Substitutions in an antibody Fv against a Cryobacterium DNA mismatch repair protein

Target, possibly one domain of the full protein: MTTLIAPIARIRGREFIPVRERLWRVVDPLGAVIGYLECHAGIDGERYSARRIVFAMRTRDLGVFCRIEDAIDCFR

Starting Fv: VH: EVQLVESGGGLVQPGGSLRLSCAASGYTISSRYMHWVRQAPGKGLEWVGMINPSSGTTRFNPNFKDRFTISADTSKNTAYLQMNSLRAEDTAVYYCATIERGSGYFQYWGQGTLVTVSS VL: DIQMTQSPSSLSASVGDRVTITCKSSQSLSYNVNGKLTLAWYQQKPGKAPKLLIYWVSTLQSGVPSRFSGSGSGTDFTLTISSLQPEDFATYYCQQLAESTITFGQGTKVEIK

The predicted pose of the binder on its target:
């Protein structure tokens, strides 16, 4: 089976758990879901959006970045 | 130093076909999206379409749907624009240009190659 | 579809003049990177490829003289040349990136008196 979901990554004390292709749930060291990282393909390249959970079903945009490292850094 | 060199332009009859090449040097084409932009004589710039050379994915300006295709050969570090069913209004200088992924602007341009569609 | 309309279409000015070129989009631009709109300005001299001057509305490309500047938001964007030089004779284009297309303005030709 070809997996379309990227492997779980652990970076700077955060786990990035694949929900689907190009979407990761971000989990803190205590196991709480704190946000989402998403890769968007555009006509000029990939962009990475980071969103923090503010309330049960609401998120706050932390930014859109052309480098995945910059989006990941939003969660430290 | 990044360089882009277009070739393959020339005179072609209406209804004809022509393939343009964009040879890249100074970087690996799979690291950036490659675009084609054209300019009719005395007119402005018009985006034609693009390819992600690493995946082969393409997108086009709707005005060119079904007549043009874009491809890349990463082993030759070259992108191609295949133009079919050419019309007089396709007469233009054709440029290739690169965008660093996700940046939204064209950093490097080739010198262009002239395509003339005339009886 | 977002159309980009430049004004003026052409202008004549003297060396040393302040030149302002505007670019107006048919809709507010919202596509961005790090909060900066993806709007750029290019210079093109006859027989040459376009050359990038400014990206992300106001960021000056390396090697471009500081007399060039960009500003704007929403639908209205401006390229300014603070003191026109003879080598600035050229056509200038704005360019935006939207979700699925790239659109250029129709160009502004700057002629030296």
């Amino acid at each position: 089976m070809t997996t379309l979901i990227a492997p779980i990554a652990r970076i700077r004390g955060r786990e990035f758990i694949p929900v689907r292709e190009r979407l990761w749930r971000v989990v803190d060291p205590l196991g709480a879901v704190i946000g989402y990282l998403e890769c968007h393909a555009g006509i000029d390249g990939e962009r990475y959006s980071a969103r923090r959970i503010v309330f049960a079903m609401r998120t706050r945009d932390l930014g859109v970045f052309c480098r995945i490292e910059d989006a990941i850094d939003c969660f430290r | 130093e990044v360089q882009l060199v277009e070739s393959g332009g020339g005179l072609v009859q209406p209804g004809g076909s022509l393939r343009l090449s964009c040879a890249a040097s100074g970087y690996t084409i799979s690291s950036r999206y490659m675009h084609w932009v054209r300019q009719a004589p005395g007119k402005g710039l018009e985006w034609v379409g693009m390819i992600n050379p690493s995946s082969g994915t393409t997108r086009f300006n709707p005005n060119f749907k079904d007549r043009f295709t874009i491809s890349a050969d990463t082993s030759k570090n070259t992108a191609y624009l295949q133009m079919n069913s050419l019309r007089a209004e396709d007469t233009a200088v054709y440029y290739c240009a690169t965008i660093e992924r996700g940046s939204g602007y064209f950093q490097y341009w080739g010198q262009g190659t002239l395509v003339t569609v005339s009886s | 579809d977002i159309q980009m309309t430049q004004s003026p279409s052409s202008l004549s000015a003297s060396v040393g003049d302040r030149v302002t070129i505007t670019c107006k989009s048919s809709q507010s631009l919202s596509y961005n990177v790090n909060g900066k709109l993806t709007l750029a300005w290019y210079q093109q001299k006859p027989g040459k490829a376009p050359k990038l001057l400014i990206y992300w509305v106001s960021t000056l490309q390396s090697g471009v003289p500081s007399r060039f500047s960009g500003s704007g938001s929403g639908t209205d964007f401006t390229l300014t040349i603070s003191s026109l030089q003879p080598e600035d004779f050229a056509t200038y284009y704005c360019q935006q990136l939207a979700e699925s297309t790239i659109t250029f303005g129709q160009g502004t030709k700057v002629e030296i008196k």

Numbering is sequential along each chain. Nothing here is measured in a lab: every structure and outcome is a computed prediction.

The starting Fv sits on the target's I43-D44-G45 loop, with further contacts to strand residues E46, R47 and V64 and to loop residue C66. Hydrophobic side chains from both antibody chains gather around I43, while the CDR-H3 backbone hydrogen-bonds to D44. Each trial is compared with the parent, meaning the best design so far.

1. Heavy-chain Y33W/I99N with light-chain V33L. In the parent, Y33 (CDR-H1) lies against the target's I43, D44 and G45, I99 (CDR-H3) against D44, and V33 (CDR-L1) against R47 and C66. This variant's predicted binding is far weaker than the parent's. No reliable pose emerges. Two contacts grow bulkier and one turns polar, and any of them could be responsible.

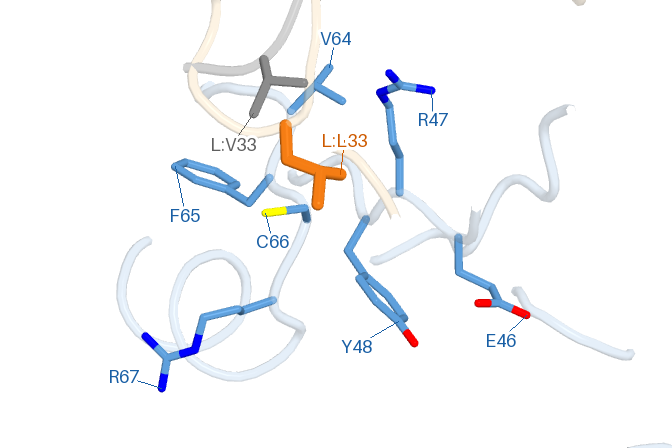
Light-chain V33L on the parent's pose near target R47 and C66, with the old side chain gray, the new one orange and target residues blue. In every panel, a dashed line is a polar contact in that particular model; some don't hold up in repeat predictions, and the text doesn't count them.

2. Heavy-chain Y33E replaces the ring covering the target's I43–G45 with an acid. The computed call is worse. The complex cannot be placed with confidence, but glutamate plausibly loses packing surface and brings negative charge close to the target's D44 and E46.

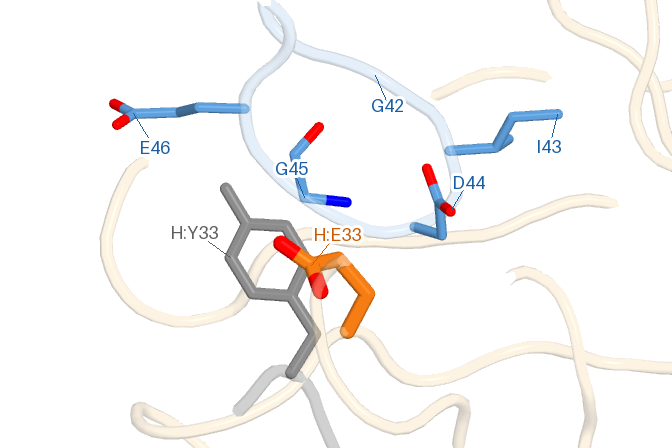
Heavy-chain Y33E beside target residues G42 to E46.

3. Heavy-chain Y33L puts a branched hydrocarbon in place of that same loop-covering tyrosine. The Fv is predicted to engage the target less tightly than the parent does. Again the pose is uncertain. Leucine is uncharged, so repulsion cannot be the whole story here; a flat ring or a polar group may matter.

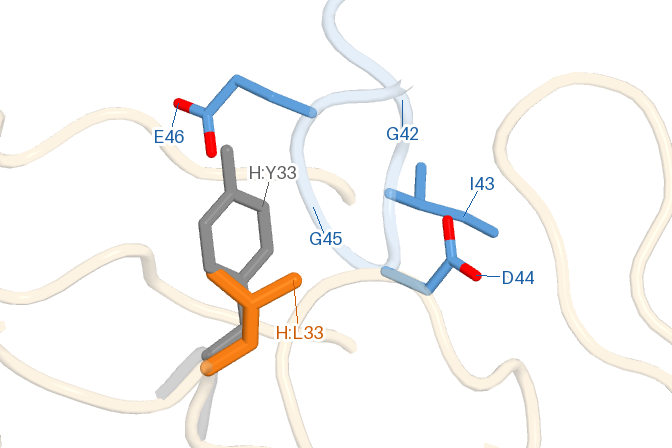
Heavy-chain Y33L on the parent's pose, with target G42 to E46.

4. Light-chain T101S removes a methyl from a CDR-L3 residue that only grazes the target's I43. Modelled binding is on par with the parent's, so the parent stays. Serine grazes I43 too. Light-chain E99 gains a backbone hydrogen bond with I43, while heavy-chain R101 loses contact with G45, and these may offset each other.

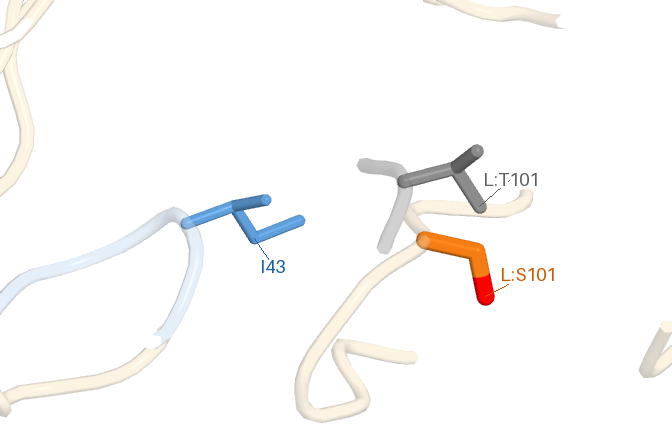
Light-chain T101S next to target I43.

5. Heavy-chain Y33S keeps a hydroxyl but removes the ring that rests on the target's I43–G45. The prediction comes out worse, with no dependable pose. Taken with glutamate and leucine, serine suggests that the ring shape is what this position needs.

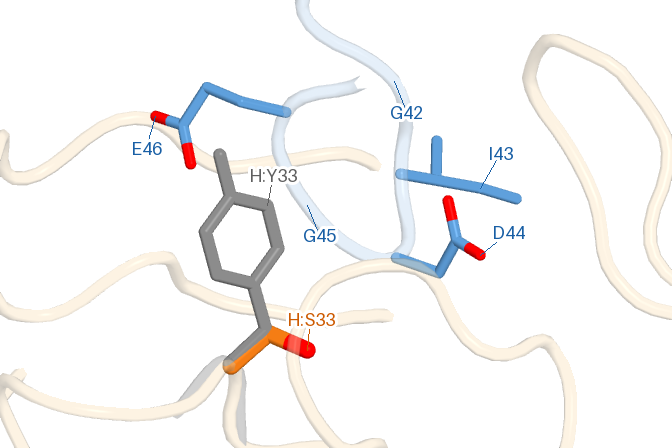
Heavy-chain Y33S on the parent's pose, near target G42 to E46.

6. Heavy-chain S31Y/S103G with light-chain S30N. S31 (CDR-H1) and S30 (CDR-L1) have no lasting target contact, while S103 (CDR-H3) hydrogen-bonds to the target's D44 through its backbone. This Fv is expected to hold the target less tightly than the parent does. Its pose is unresolved. Glycine might loosen CDR-H3, but the three effects cannot be separated.

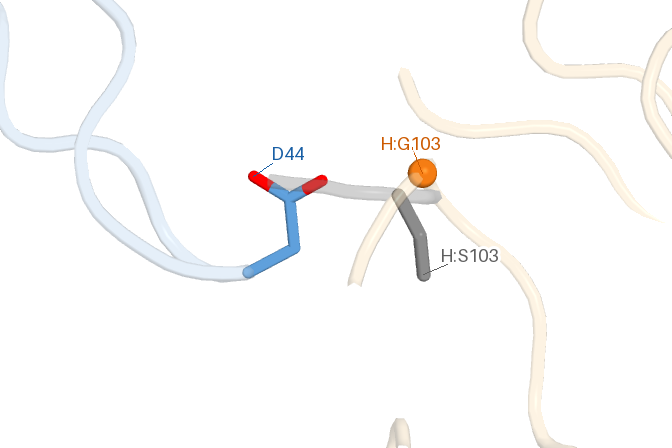
Heavy-chain S103G on the parent's pose, beside target D44.

7. Heavy-chain S31Y/Y33H with light-chain I102L. S31 has no stable partner, Y33 covers the target's I43–G45, and I102 (CDR-L3) rests on I43. Predicted binding is stronger than the parent's, and this becomes the new parent.

The pose shifts. Heavy-chain Y31 reaches the target's R67 and helix residue D70. Heavy-chain H33 hydrogen-bonds to the backbone of D44 and E46 and lies against G45 and C66, while light-chain L102 only brushes I43 and D44. Heavy-chain H35, W47 and M50 now press on D44; H35 and M50 give up contacts with I43, and heavy-chain I99 leaves D44. Histidine keeps a flat ring and adds hydrogen-bonding nitrogens, which probably suits exposed loop backbone, and tyrosine widens the footprint. No substitution can take sole credit, and S31Y also appears in the weaker trial 6 variant.

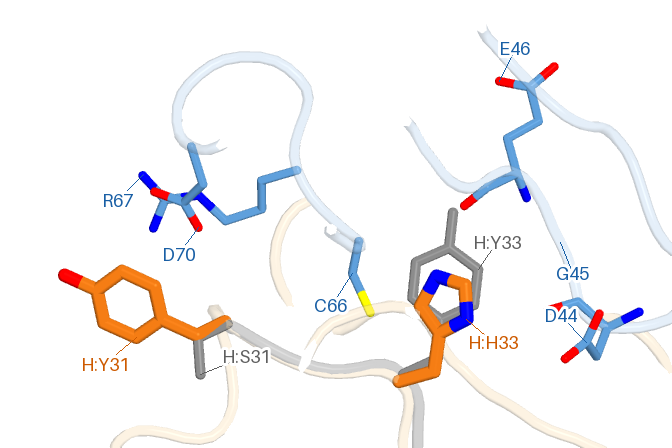
Heavy-chain Y33H and S31Y, with the old binder laid onto the new pose, near target D44 to E46, C66, R67 and D70.

8. Heavy-chain S54N enlarges a CDR-H2 residue that touches the target's R67. The computed call is no difference, and the parent stays. Asparagine keeps the contact, so either small polar side chain seems to serve.

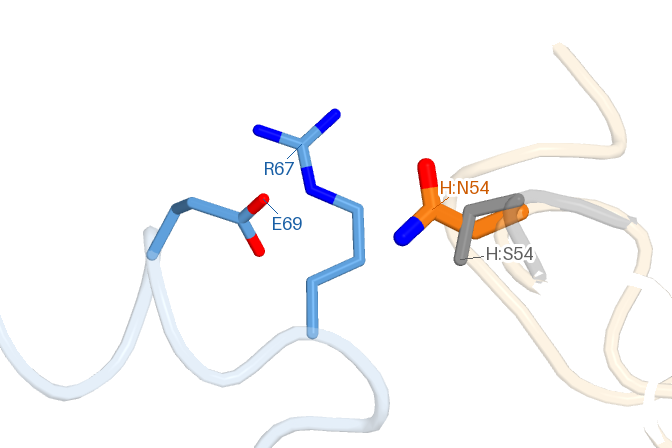
Heavy-chain S54N near target R67 and E69.

9. Heavy-chain R59L with light-chain A98W/T101I. R59 (CDR-H2) lies against the target's I43, A98 (CDR-L3) shares a backbone hydrogen bond with it, and T101 just brushes it. The Fv is predicted to engage the target far less tightly than the parent does. No trustworthy pose results. Tryptophan may crowd the loop, and losing arginine removes a positive charge near an acidic patch, but neither is tested alone.

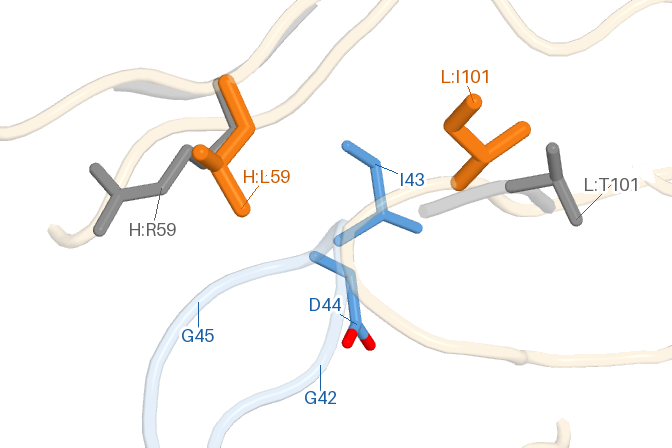
Heavy-chain R59L and light-chain T101I on the parent's pose, with target G42 to G45.

10. Light-chain A98S adds a hydroxyl to the residue whose backbone pairs with the target's I43. Modelled binding is stronger than the parent's, so S98 is carried forward. The backbone hydrogen bond persists and nothing new appears, leaving the gain unexplained by the contacts.

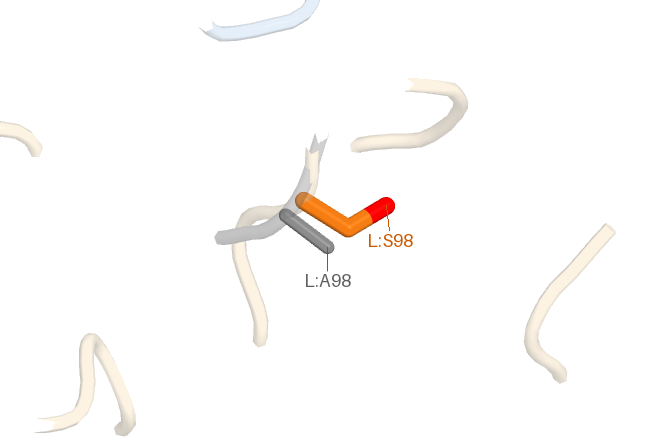
Light-chain A98S, with no target residue close enough to be drawn.

11. Heavy-chain R101K with light-chain Y31E/T101H. R101 (CDR-H3) rests on the target's F65. Light-chain Y31 (CDR-L1) lies against A41 and G42 and hydrogen-bonds to R47, while T101 skims I43. The prediction is far worse, and the pose is uncertain. Losing the tyrosine's packing is one plausible cause, though lysine or histidine could contribute.

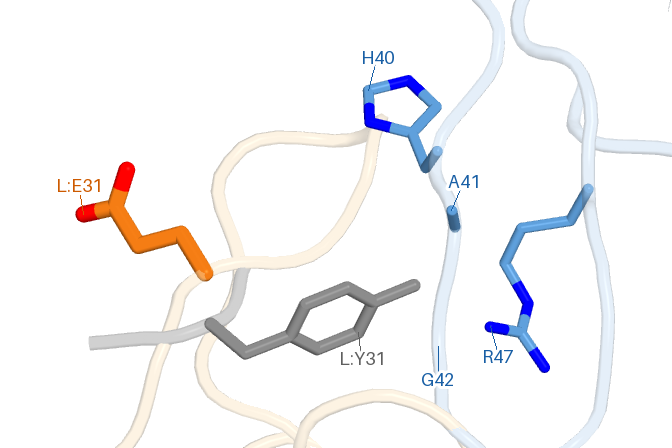
Light-chain Y31E on the parent's pose, near target H40, A41, G42 and R47.

12. Heavy-chain H35F changes a CDR-H1 ring that presses on the target's D44. This Fv is expected to bind less tightly than the parent does. Phenylalanine still touches D44. Heavy-chain M50 gains contact with G45, and light-chain Y31 a hydrogen bond to the G42 backbone, but three heavy-chain contacts go: W47 with D44, S54 with R67 and R59 with G45. A larger, nonpolar ring is probably a poorer neighbor for aspartate and may nudge the loop.

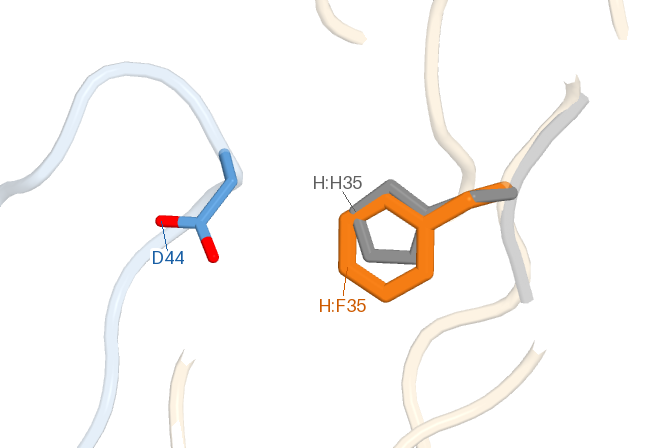
Heavy-chain H35F beside target D44.

13. Heavy-chain H33Y with light-chain S98D/S100N. H33 hydrogen-bonds to the target's D44 and E46 backbone and touches G45 and C66. In CDR-L3, S98 pairs with the I43 backbone and S100 grazes I43. Predicted binding is far weaker than the parent's.

The pose shifts toward the starting arrangement. Heavy-chain Y33 covers I43–G45 again and hydrogen-bonds to E46, and heavy-chain H35 and M50 return to I43. Heavy-chain Y31 loses R67, and H35 and W47 lose D44. Light-chain D98 lacks the backbone bond and, like N100, only skims I43. This fits the idea that histidine supports the parent's pose, but an added acid near an acidic loop could also be to blame.

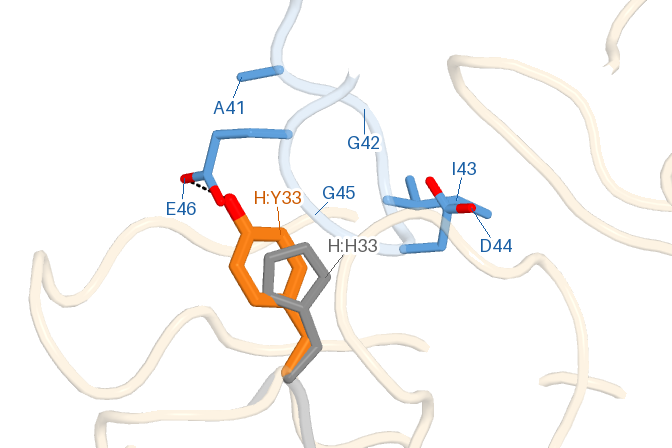
Heavy-chain H33Y, with the old binder laid onto the new pose, near target A41 to E46.

14. Light-chain Y31E/V33F/E99Q. Y31 contacts the target's A41, G42 and R47, V33 sits against H40, R47 and V64, and E99 (CDR-L3) shares a backbone hydrogen bond with I43. The computed call is far worse, with no reliable pose. Both variants containing Y31E fare badly, as do both that enlarge V33. That hints at a need for the ring and the compact valine, although neither is changed alone.

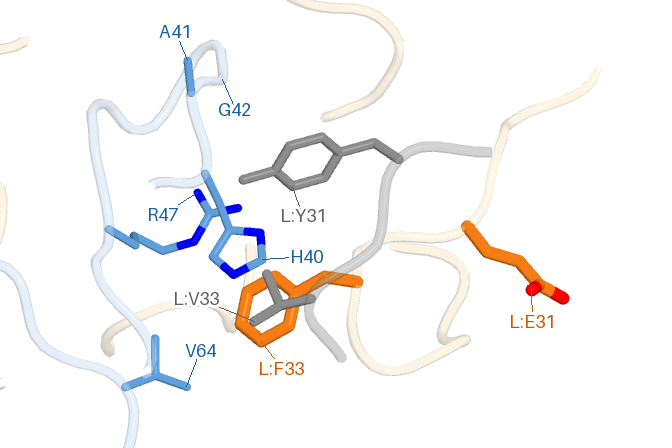
Light-chain V33F and Y31E near target H40, A41, G42, R47 and V64.

15. Light-chain T101S again trims the threonine that grazes the target's I43, now in a different parent. The Fv is predicted to engage the target more tightly than the parent does, and the substitution is kept. Serine still only grazes I43. Heavy-chain H33 loses its D44 hydrogen bond and G45 contact, and light-chain E99 its bond with I43, so the contacts do not explain the gain. Since T101S is neutral in trial 4, its effect seems to depend on the background.

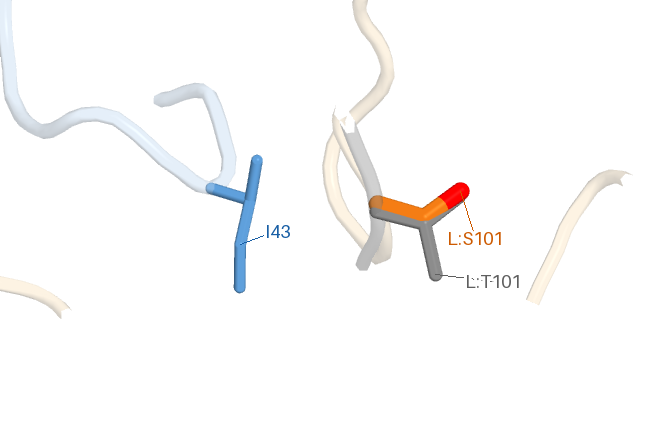
Light-chain T101S beside target I43.

The best design overall carries heavy-chain S31Y/Y33H and light-chain A98S/T101S/I102L. It is predicted to bind far better than the start, with moderate confidence in the modelled interface.

Final Fv: VH: EVQLVESGGGLVQPGGSLRLSCAASGYTISYRHMHWVRQAPGKGLEWVGMINPSSGTTRFNPNFKDRFTISADTSKNTAYLQMNSLRAEDTAVYYCATIERGSGYFQYWGQGTLVTVSS VL: DIQMTQSPSSLSASVGDRVTITCKSSQSLSYNVNGKLTLAWYQQKPGKAPKLLIYWVSTLQSGVPSRFSGSGSGTDFTLTISSLQPEDFATYYCQQLSESSLTFGQGTKVEIK

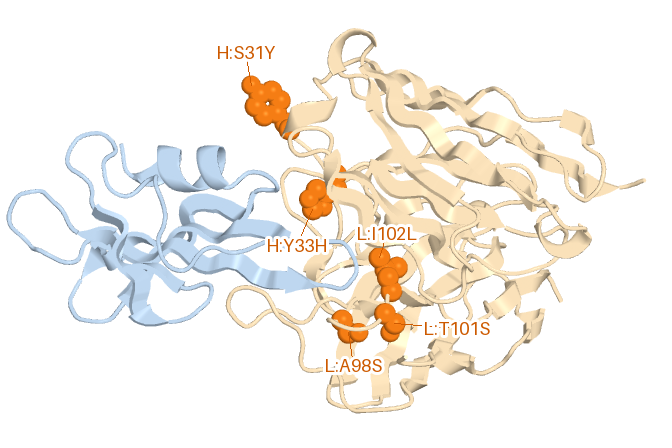
The whole final complex, with the target pale blue, the binder pale orange and side chains that differ from the start as orange spheres.

The predictions favor a binder that cradles the target's I43 and D44 and spreads onto both flanks. Heavy-chain H35, W47, M50 and R59 and light-chain L97 surround D44, with R59 also forming a salt bridge to E46. Heavy-chain 33 appears to need a modest flat ring, with histidine in the best design, and heavy-chain 35 does better with histidine than phenylalanine. Small serines suit light-chain 98, whose backbone pairs with I43, and light-chain 101.

On one flank, heavy-chain Y31 covers the target's R67 and D70, and heavy-chain 54 accepts serine or asparagine. On the other, light-chain Y31 and V33 hold the strands around R47, and light-chain N34 hydrogen-bonds to R51 and D61. CDR-H3 adds contacts with V64, F65 and C66.

The predictions disfavor glutamate, leucine or serine at heavy-chain 33. On weaker evidence from combined substitutions, they also argue against acids at light-chain 31 and 98, extra bulk at light-chain 33, 98 and 101, and giving up heavy-chain R59.